Substitutions in a nanobody directed at a Chlorobiales 2Fe-2S ferredoxin-type protein

The starting design was a 119-residue nanobody (VHH), modelled against loops and a neighbouring helix of a 2Fe-2S ferredoxin-type domain-containing protein from Chlorobiales. All structures and binding effects described here were computed, not measured.

Target sequence: MRIEITVRYGNGKEKCVTIETENVTQRSLQDLALDEGVQIGGACGGIGLCTTCRVQVTRGAEHLPPLTRAEKEFLAQKLLNSQERLACQIAPQSDLSVVLDK

Starting design: QVQLVESGGGLVQPGGSLRLSCAASGSISKFYFMGWYRQAPGEQRESVASMLLSFMTYYADSVKGRFTISRDNAKNTVALQMNSLKPEDTAVYYCHAISREGGRDVQYWGQGTQVTVSS

This is the structural model for those sequences.
Amino acid sequence: MRIEITVRYGNGKEKCVTIETENVTQRSLQDLALDEGVQIGGACGGIGLCTTCRVQVTRGAEHLPPLTRAEKEFLAQKLLNSQERLACQIAPQSDLSVVLDK
Amino acid sequence: QVQLVESGGGLVQPGGSLRLSCAASGSISKFYFMGWYRQAPGEQRESVASMLLSFMTYYADSVKGRFTISRDNAKNTVALQMNSLKPEDTAVYYCHAISREGGRDVQYWGQGTQVTVSS
């Protein structure tokens, strides 16, 4: 599977990181990104109770697991929008493209 | 601007109890996340207990059944009731909070309060 992470820096500059793997792990997108030197949030230690690891999913959302209870509450409180997921709560199993704002 | 101020740390005998409290000062009116971390000498900082808004909680396995987190959203305060304390609970305890400001998550940390469990 191919995972693409676009990091936007607010000055119009972007960095794209690509992860290609055939090995299935239950590792989160947050952990996979960290292996490539991209830190995606982490204030709550990956327990899924904060939005610091939120990413916008631009491709592959239909293959992601259902929203967690916390993600549903964040959506209701407008702390996430409908295109965002918590990177610590998704373990990619198919092609995925996300945008991270820094 | 915004300061988290912990209180309630100290020295206690094994089996004893302490209650930590954390209050926010400054211009921030609400945190969506508050919690407690601890760090013992030579150890990594670990999450102890946390709360999303007023109802979704997390506890580290080592403290479940002994510690209780509570929160007053109107006052932006969080407390940690620590019962049946063990020497292994000895650490500096940090208050942690997160707010949404201008579309971004902003983290705040207290200076820490020492908890020592020893006979």
């Amino acid at each position: 599977m191919r995972i693409e992470i676009t990091v936007r820096y607010g000055n119009g500059k972007e960095k794209c990181v690509t992860i290609e793997t055939e090995n299935v792990t239950q590792r989160s997108l947050q952990d996979l990104a960290l292996d490539e030197g991209v830190q995606i949030g982490g204030a709550c230690g990956g327990i899924g109770l904060c939005t610091t690891c939120r990413v916008q999913v631009t491709r592959g959302a239909e293959h992601l697991p259902p929203l967690t209870r916390a993600e549903k509450e964040f959506l209701a409180q407008k702390l996430l929008n409908s295109q965002e997921r918590l990177a610590c709560q998704i373990a990619p199993q198919s092609d995925l493209s996300v945008v991270l704002d820094k | 601007q915004v300061q988290l101020v912990e209180s309630g740390g100290g020295l206690v005998q094994p089996g004893g109890s302490l209650r930590l409290s954390c209050a926010a000062s400054g211009s921030i009116s609400k945190f969506y996340f508050m919690g407690w971390y601890r760090q013992a000498p030579g150890e990594q900082r670990e999450s102890v207990a946390s709360m999303l808004l007023s109802f979704m909680t997390y506890y580290a396995d080592s403290v479940k059944g002994r510690f209780t987190i509570s929160r007053d959203n109107a006052k932006n305060t969080v407390a940690l009731q620590m019962n049946s304390l063990k020497p292994e609970d000895t650490a500096v305890y940090y208050c942690h909070a997160i707010s949404r400001e201008g579309g971004r998550d902003v983290q705040y940390w207290g200076q820490g309060t020492q908890v020592t469990v020893s006979s």

Numbering runs sequentially along each chain rather than by an antibody scheme, and residues belong to the binder unless marked as the target's. In CDR1, Tyr32 lay against target Cys50, Phe74 and Leu79 and hydrogen-bonded to target Thr51, while Phe33 met target Cys44 and Leu49. CDR2 covered target Ile47 and Leu49 and the target helix from Arg69 to Gln77. In CDR3, Arg100, Gly103 and Asp105 formed polar contacts around target Thr51, Thr52 and Arg54, and Ile98 touched target Cys50. His96, Gln107 and framework Tyr37 gathered around target Ala43.

Predicted binding improved after Phe33→Tyr + Met56→Ile, and this variant became the running best. Tyr33 kept the aromatic contact with target Cys44 and Leu49 while adding a hydroxyl. Met56 had reached target Leu49, Arg69 and Ala70, whereas the shorter, branched isoleucine met only target Arg69. These contacts did not explain the gain, and neither substitution could be credited alone.

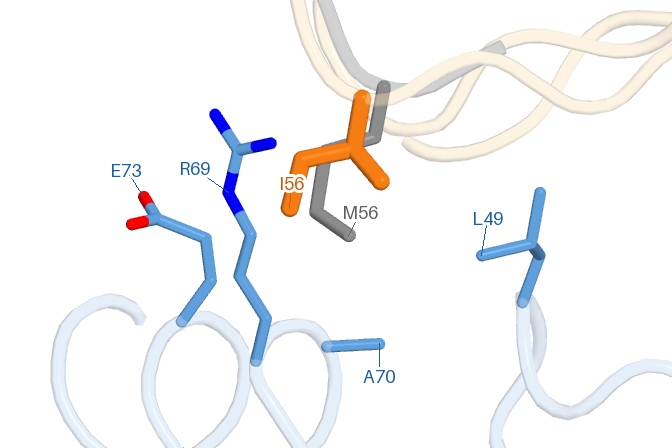
Met56→Ile beside target Leu49, Arg69, Ala70 and Glu73, with the old side chain in gray, the new one in orange and target residues in blue. Throughout, dashed lines are the polar contacts of just the one model drawn; the text follows the consensus of the predictions, so the two can differ.

The next variant carried Leu52→Met + Gln107→Trp, which greatly worsened computed binding. Leu52 had rested against target Leu49, Ala70 and Phe74, and Gln107 against target Ala43, but the variant could not be placed reliably on the target. A more flexible chain at position 52, a bulky indole at position 107, or both may have spoiled the fit.

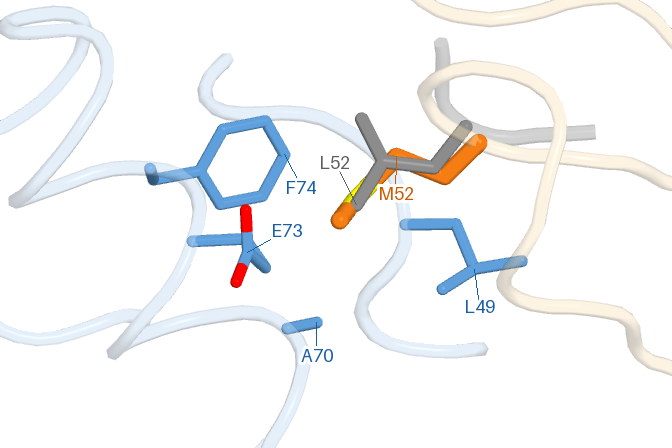
Leu52→Met with target Leu49, Ala70, Glu73 and Phe74.

For this binder, Tyr58→Glu was predicted to hinder binding and was not kept. The CDR2 tyrosine had leaned on target Ile47, whereas glutamate touched target Leu49 instead. Both are aliphatic, so a carboxylate probably made a poorer neighbour than an aromatic ring.

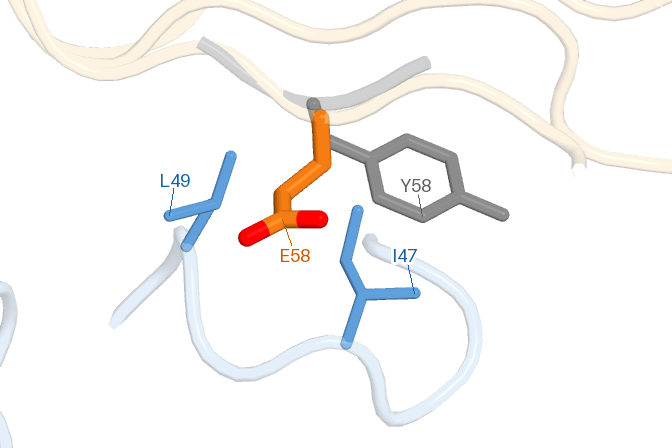
Tyr58→Glu with target Ile47 and Leu49.

Given Asp105→Ser, the variant was expected to fall far short of the running best in binding the target. Asp105 had hydrogen-bonded to target Thr51 and the backbone of target Thr52, packed against both, and formed a salt bridge with target Arg54. No dependable binding geometry emerged with serine, which is shorter and uncharged and presumably could not sustain that network.

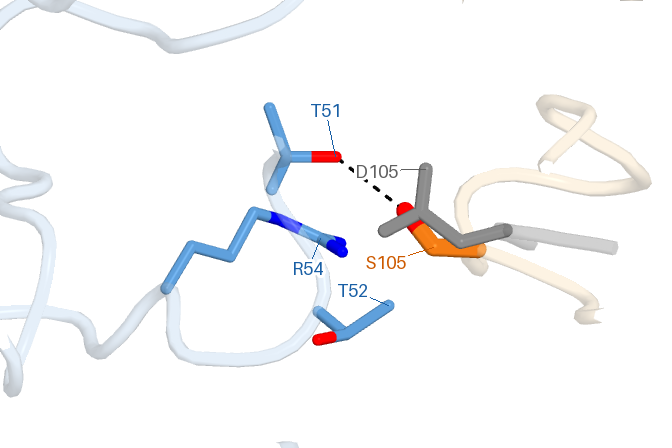
Asp105→Ser with target Thr51, Thr52 and Arg54.

Modelled binding deteriorated sharply after Arg100→Tyr. The arginine had hydrogen-bonded to target Thr51 and the backbone of target Leu79, although it sat near the positive charge of target Arg54. Tyrosine still touched target Leu79 and gained packing and a hydrogen bond with target Arg54. However, the original hydrogen bonds disappeared, as did that between the Gly103 backbone and target Arg54. These losses apparently outweighed any relief from charge repulsion.

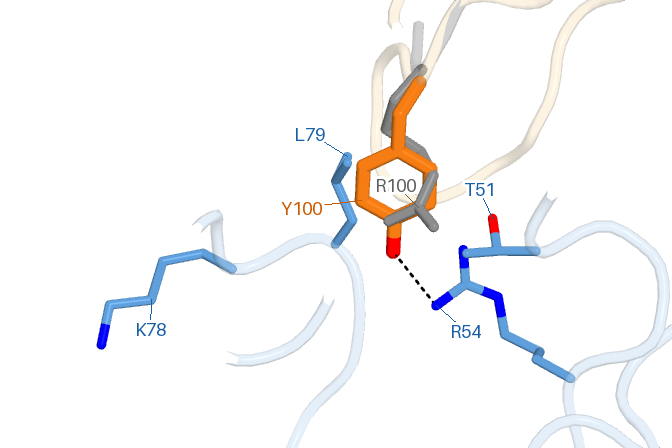
Arg100→Tyr with target Thr51, Arg54, Lys78 and Leu79.

Next came Tyr33→Asp, which made predicted binding much worse. The ring had covered target Cys44 and Leu49, and with aspartate the binder's position became uncertain. A short, charged side chain probably gave up that nonpolar packing and was costly to shield from water.

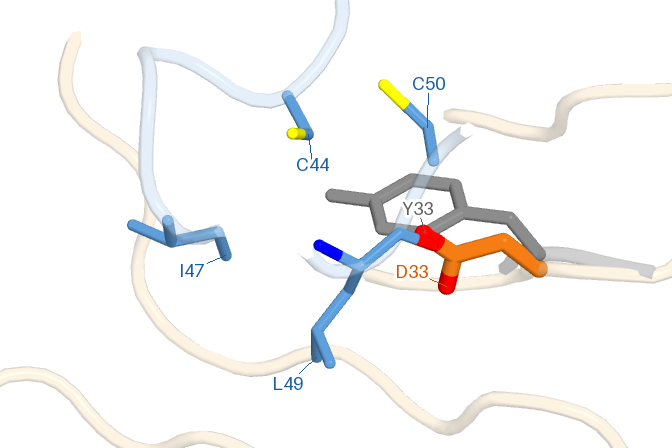
Tyr33→Asp, laid onto the earlier design's pose, with target Cys44, Ile47, Leu49 and Cys50.

In CDR3, Asp105→Leu + Gln107→Asn severely hindered computed binding. Asp105 had engaged target Thr51, Thr52 and Arg54, and Gln107 had touched target Ala43, but the variant gave no trustworthy complex for comparison. A leucine side chain can form neither hydrogen bonds nor a salt bridge. Together with the serine result, this suggested a need for the carboxylate, although shortening residue 107 may have contributed.

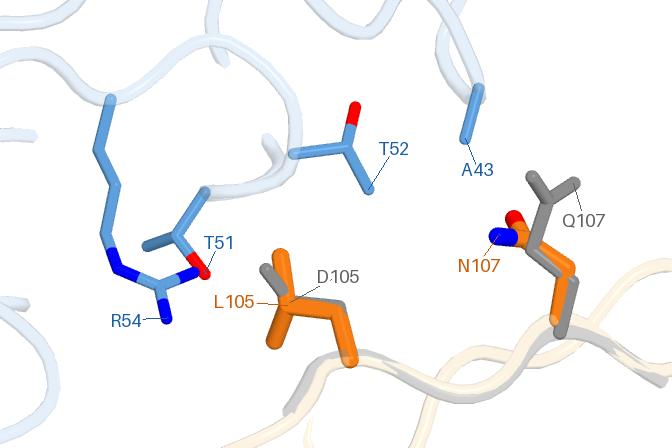
Asp105→Leu + Gln107→Asn, laid onto the earlier design's pose, with target Ala43, Thr51, Thr52 and Arg54.

With Thr57→Val + Gly103→Ala, the variant was expected to bind about as well as the running best, which stayed unchanged. Residue 57 only grazed target Leu49, whether threonine or valine. Residue 103 kept its hydrogen bond to target Arg54, made through the backbone. Neither side chain appeared to do much at the interface, which would account for the tolerance.

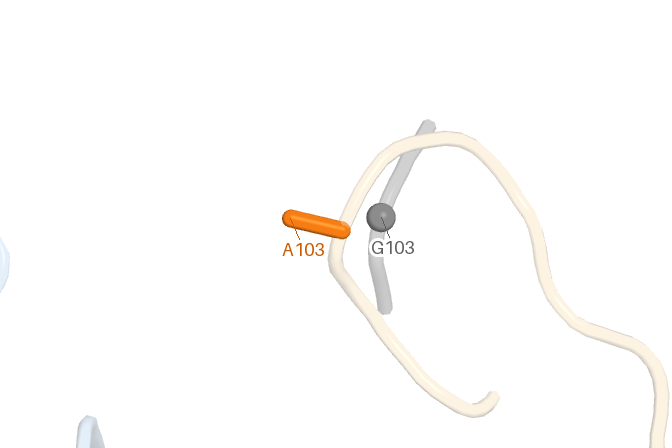
Gly103→Ala, with no target residue near enough to be drawn.

Predicted binding fell steeply after Arg100→Thr. Threonine stayed in contact with target Leu79 but lost the hydrogen bonds to that residue's backbone and to target Thr51. As with tyrosine, removing the charge near target Arg54 did not compensate, suggesting that arginine's reach and hydrogen-bond donors mattered more.

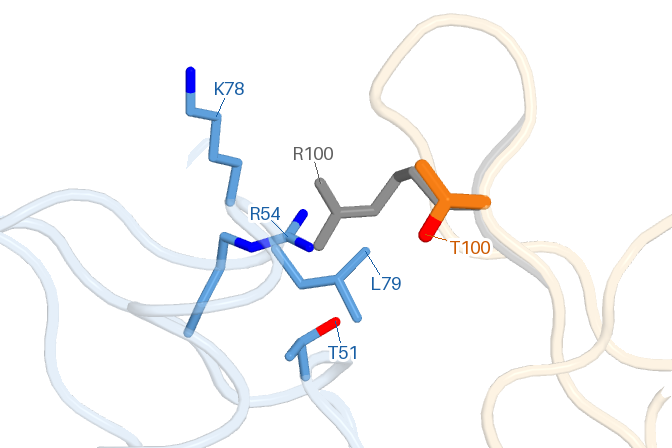
Arg100→Thr with target Thr51, Arg54, Lys78 and Leu79.

The following variant introduced Tyr32→Glu, which greatly weakened modelled binding. Tyr32 had combined packing against target Cys50, Phe74 and Leu79 with hydrogen bonds to the side chain and backbone of target Thr51. The glutamate variant could not be positioned with confidence, plausibly because it put a charge into a largely hydrophobic site that the ring had filled.

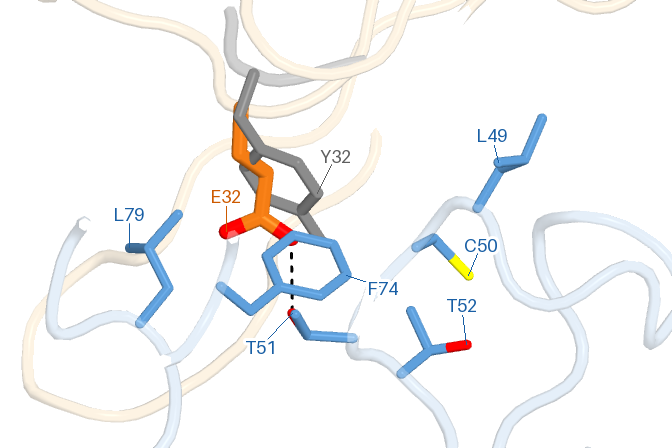
Tyr32→Glu with target Leu49, Cys50, Thr51, Thr52, Phe74 and Leu79.

For this binder, Ser50→Ala + Gln107→Glu was predicted to help binding, and both substitutions were carried forward. Residue 50 remained at the fringe of target Ile47 and Leu49, and residue 107 still lay against target Ala43, so the contacts offered no clear explanation. Removing a hydroxyl near aliphatic side chains may have helped, as may the added negative charge, but the effects were not separated.

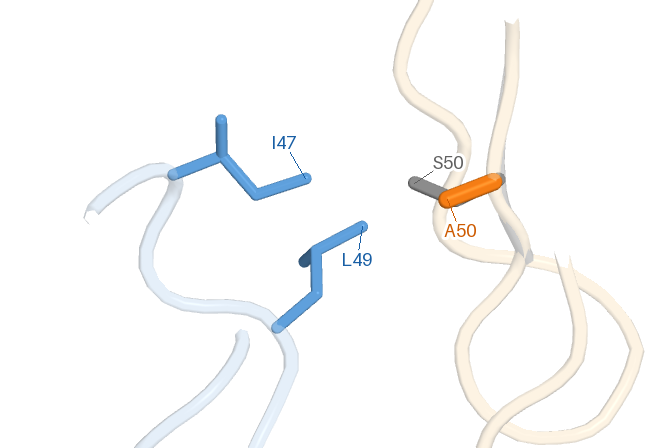
Ser50→Ala with target Ile47 and Leu49.

Given Tyr32→Leu + Leu53→Ala, binding was expected to fall far below that of the new running best. Leu32 still met target Phe74 and Leu79 but lost target Cys50 and the hydrogen bonds to target Thr51. Leu53 had lain against target Glu73 and Gln77, whereas alanine made no lasting contact. Elsewhere, Leu52 parted from target Ala70 and Phe55 from target Glu73, and Arg100 lost its hydrogen bond to target Leu79. New contacts of Ile56 with target Glu73 and Tyr58 with target Leu49 did not make up the difference. Hydrophobicity alone seemed insufficient at position 32, though the truncation at position 53 may have shared responsibility.

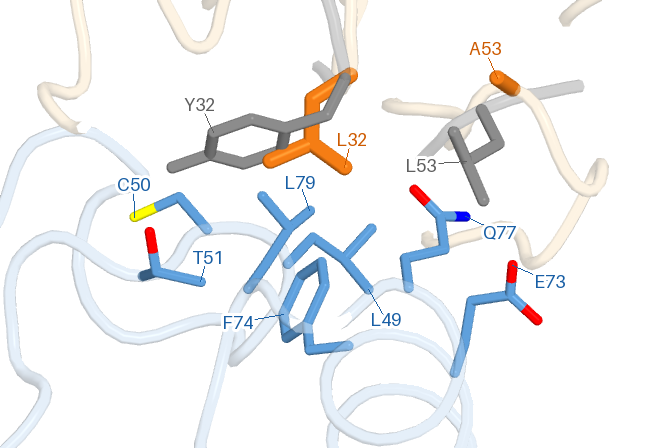
Tyr32→Leu + Leu53→Ala with target Leu49, Cys50, Thr51, Glu73, Phe74, Gln77 and Leu79.

Computed binding deteriorated after Ala50→His. Alanine had only brushed target Ile47 and Leu49, while histidine packed directly against target Ile47. The closer contact brought no net benefit, perhaps because a larger, polar ring was poorly accommodated beside this nonpolar patch.

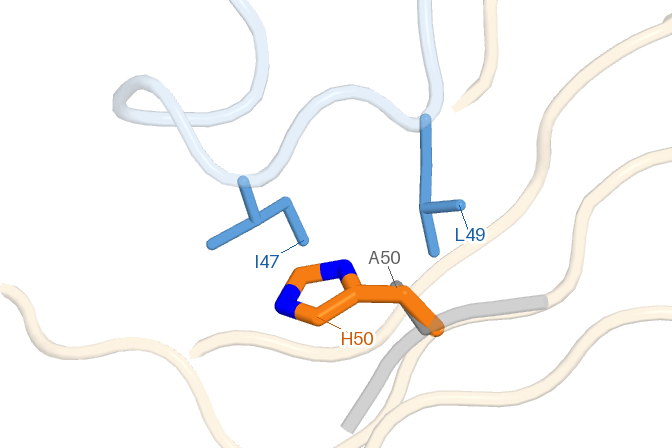
Ala50→His with target Ile47 and Leu49.

Another variant paired Tyr32→Trp + Ala50→Pro, which worsened predicted binding by a wide margin. The complex was too uncertain for new contacts to be assigned. Tryptophan is larger than tyrosine and lacks the hydroxyl suited to bonding with target Thr51, while proline could have distorted the binder's backbone near target Ile47 and Leu49. Either substitution might have caused the loss.

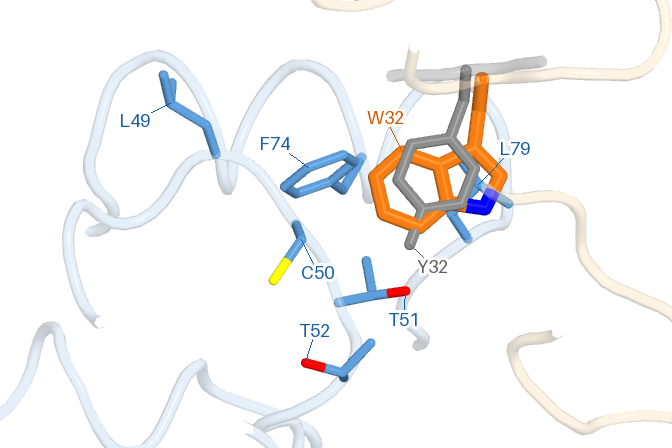
Tyr32→Trp with target Leu49, Cys50, Thr51, Thr52, Phe74 and Leu79.

In CDR2, Leu52→Ile + Tyr58→Asn hindered modelled binding. Ile52 retained leucine's contacts with target Leu49, Ala70 and Phe74. Asn58 kept target Ile47 and added target Leu49, and Ile56 gained target Glu73. The contacts therefore did not account for the decline, although a small amide may cover aliphatic residues less well than a ring.

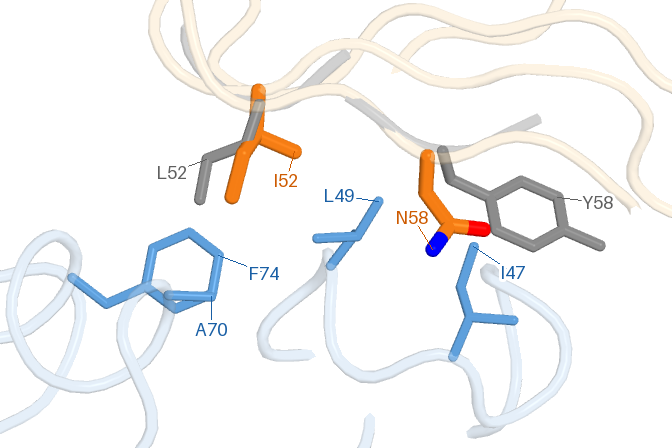
Leu52→Ile + Tyr58→Asn with target Ile47, Leu49, Ala70 and Phe74.

With Leu52→Phe + Ile56→Ala, the variant was expected to trail the running best in binding. Phe52 met target Leu49, Ala70 and Phe74, as leucine had, and Tyr58 gained target Leu49. Ala56 lost isoleucine's contact with target Arg69 and found no stable replacement. That loss, crowding by the phenyl ring, or both could have been responsible.

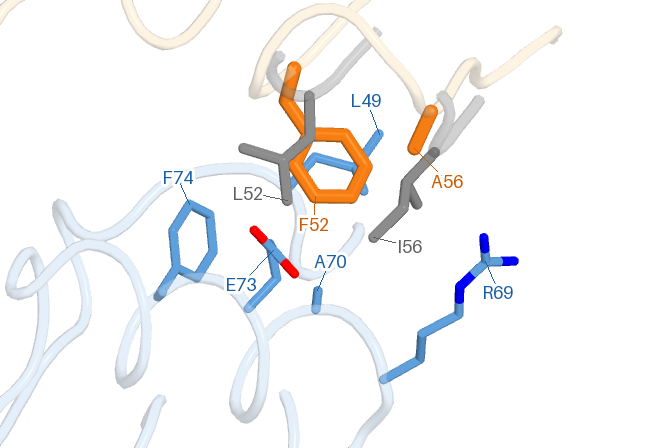
Leu52→Phe + Ile56→Ala with target Leu49, Arg69, Ala70, Glu73 and Phe74.

Predicted binding improved after Leu52→Thr, giving a new running best. Threonine kept the packing against target Leu49 and Phe74, gave up target Ala70, and formed a hydrogen bond to target Glu73. The backbones of Leu53 and Ser54 also gained hydrogen bonds to that glutamate, and Tyr32 added packing against target Thr51. In exchange, Leu53 stopped packing against target Glu73 and Gln77, and Phe55 against target Glu73. With both a methyl and a hydroxyl, threonine apparently suited the boundary between nonpolar and charged surfaces, letting CDR2 supply donors to the carboxylate. The methionine, isoleucine and phenylalanine tried here in paired variants offered no such hydroxyl.

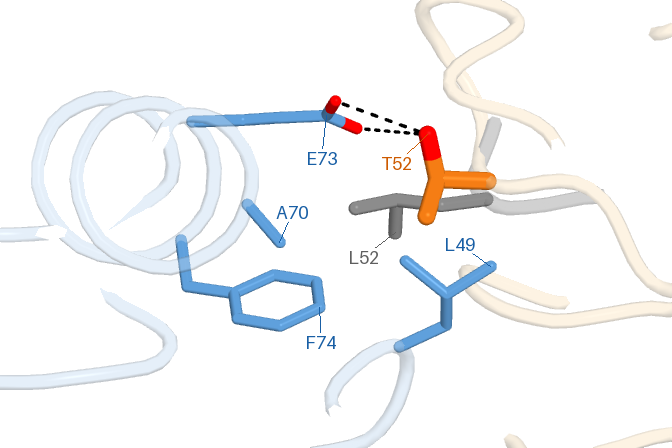
Leu52→Thr with target Leu49, Ala70, Glu73 and Phe74.

This was followed by Tyr58→Lys, which left computed binding about the same and was not adopted. Tyr58 by then touched target Ile47 and Leu49, whereas lysine touched only target Leu49. Glutamate had made that same contact in an earlier background and fared worse, so contacts alone did not explain the difference. Lysine's longer hydrocarbon stretch or its opposite charge may have been better tolerated.

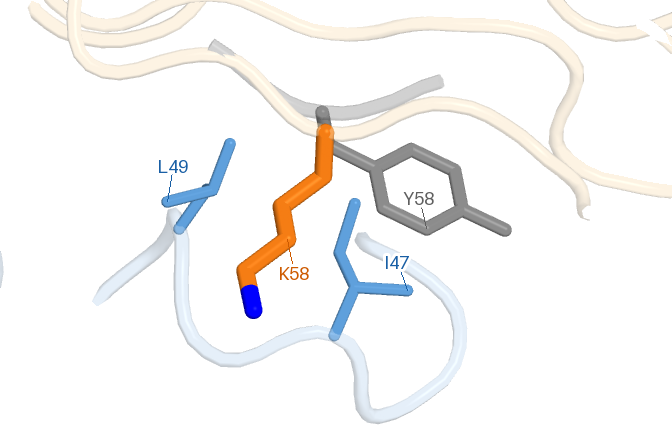
Tyr58→Lys with target Ile47 and Leu49.

The best design overall carried Phe33→Tyr + Ser50→Ala + Leu52→Thr + Met56→Ile + Gln107→Glu. It was predicted to bind far better than the starting design, and its interface was modelled with confidence.

Final design: QVQLVESGGGLVQPGGSLRLSCAASGSISKFYYMGWYRQAPGEQRESVAAMTLSFITYYADSVKGRFTISRDNAKNTVALQMNSLKPEDTAVYYCHAISREGGRDVEYWGQGTQVTVSS

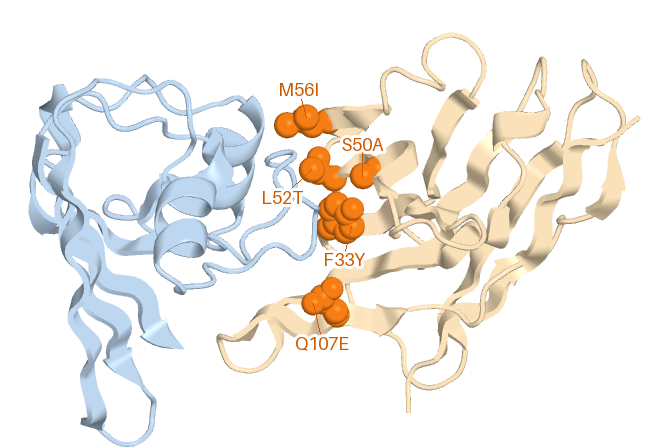
The whole final complex, with the target in pale blue, the binder in pale orange and side chains that differ from the start as orange spheres.

Overall, the predictions favored an interface carried by Tyr32, Tyr33, Arg100 and Asp105. Position 32 called for a ring against target Cys50, Phe74 and Leu79 together with a hydroxyl for target Thr51, and position 33 for an aromatic side chain over target Cys44, Leu49 and Cys50. Position 100 was best served by arginine, a long donor reaching target Thr51 and the backbone of target Leu79, and position 105 by a carboxylate linking target Thr51, Thr52 and Arg54. Tyr37, His96 and Ile98 also made contact but were never varied.

In CDR2, the predictions favored threonine at position 52, packing against target Leu49 and Phe74 while bonding to target Glu73, along with a small residue at position 50 and tyrosine or lysine at position 58. Ile56 against the target helix and Glu107 beside target Ala43 belonged to favorable pairs, without evidence of their separate worth. The predictions argued against acidic side chains at positions 32, 33 and 58, a bulky polar ring at position 50, and giving up the polar contacts of Arg100 or Asp105, even where replacing the arginine removed an apparent charge repulsion.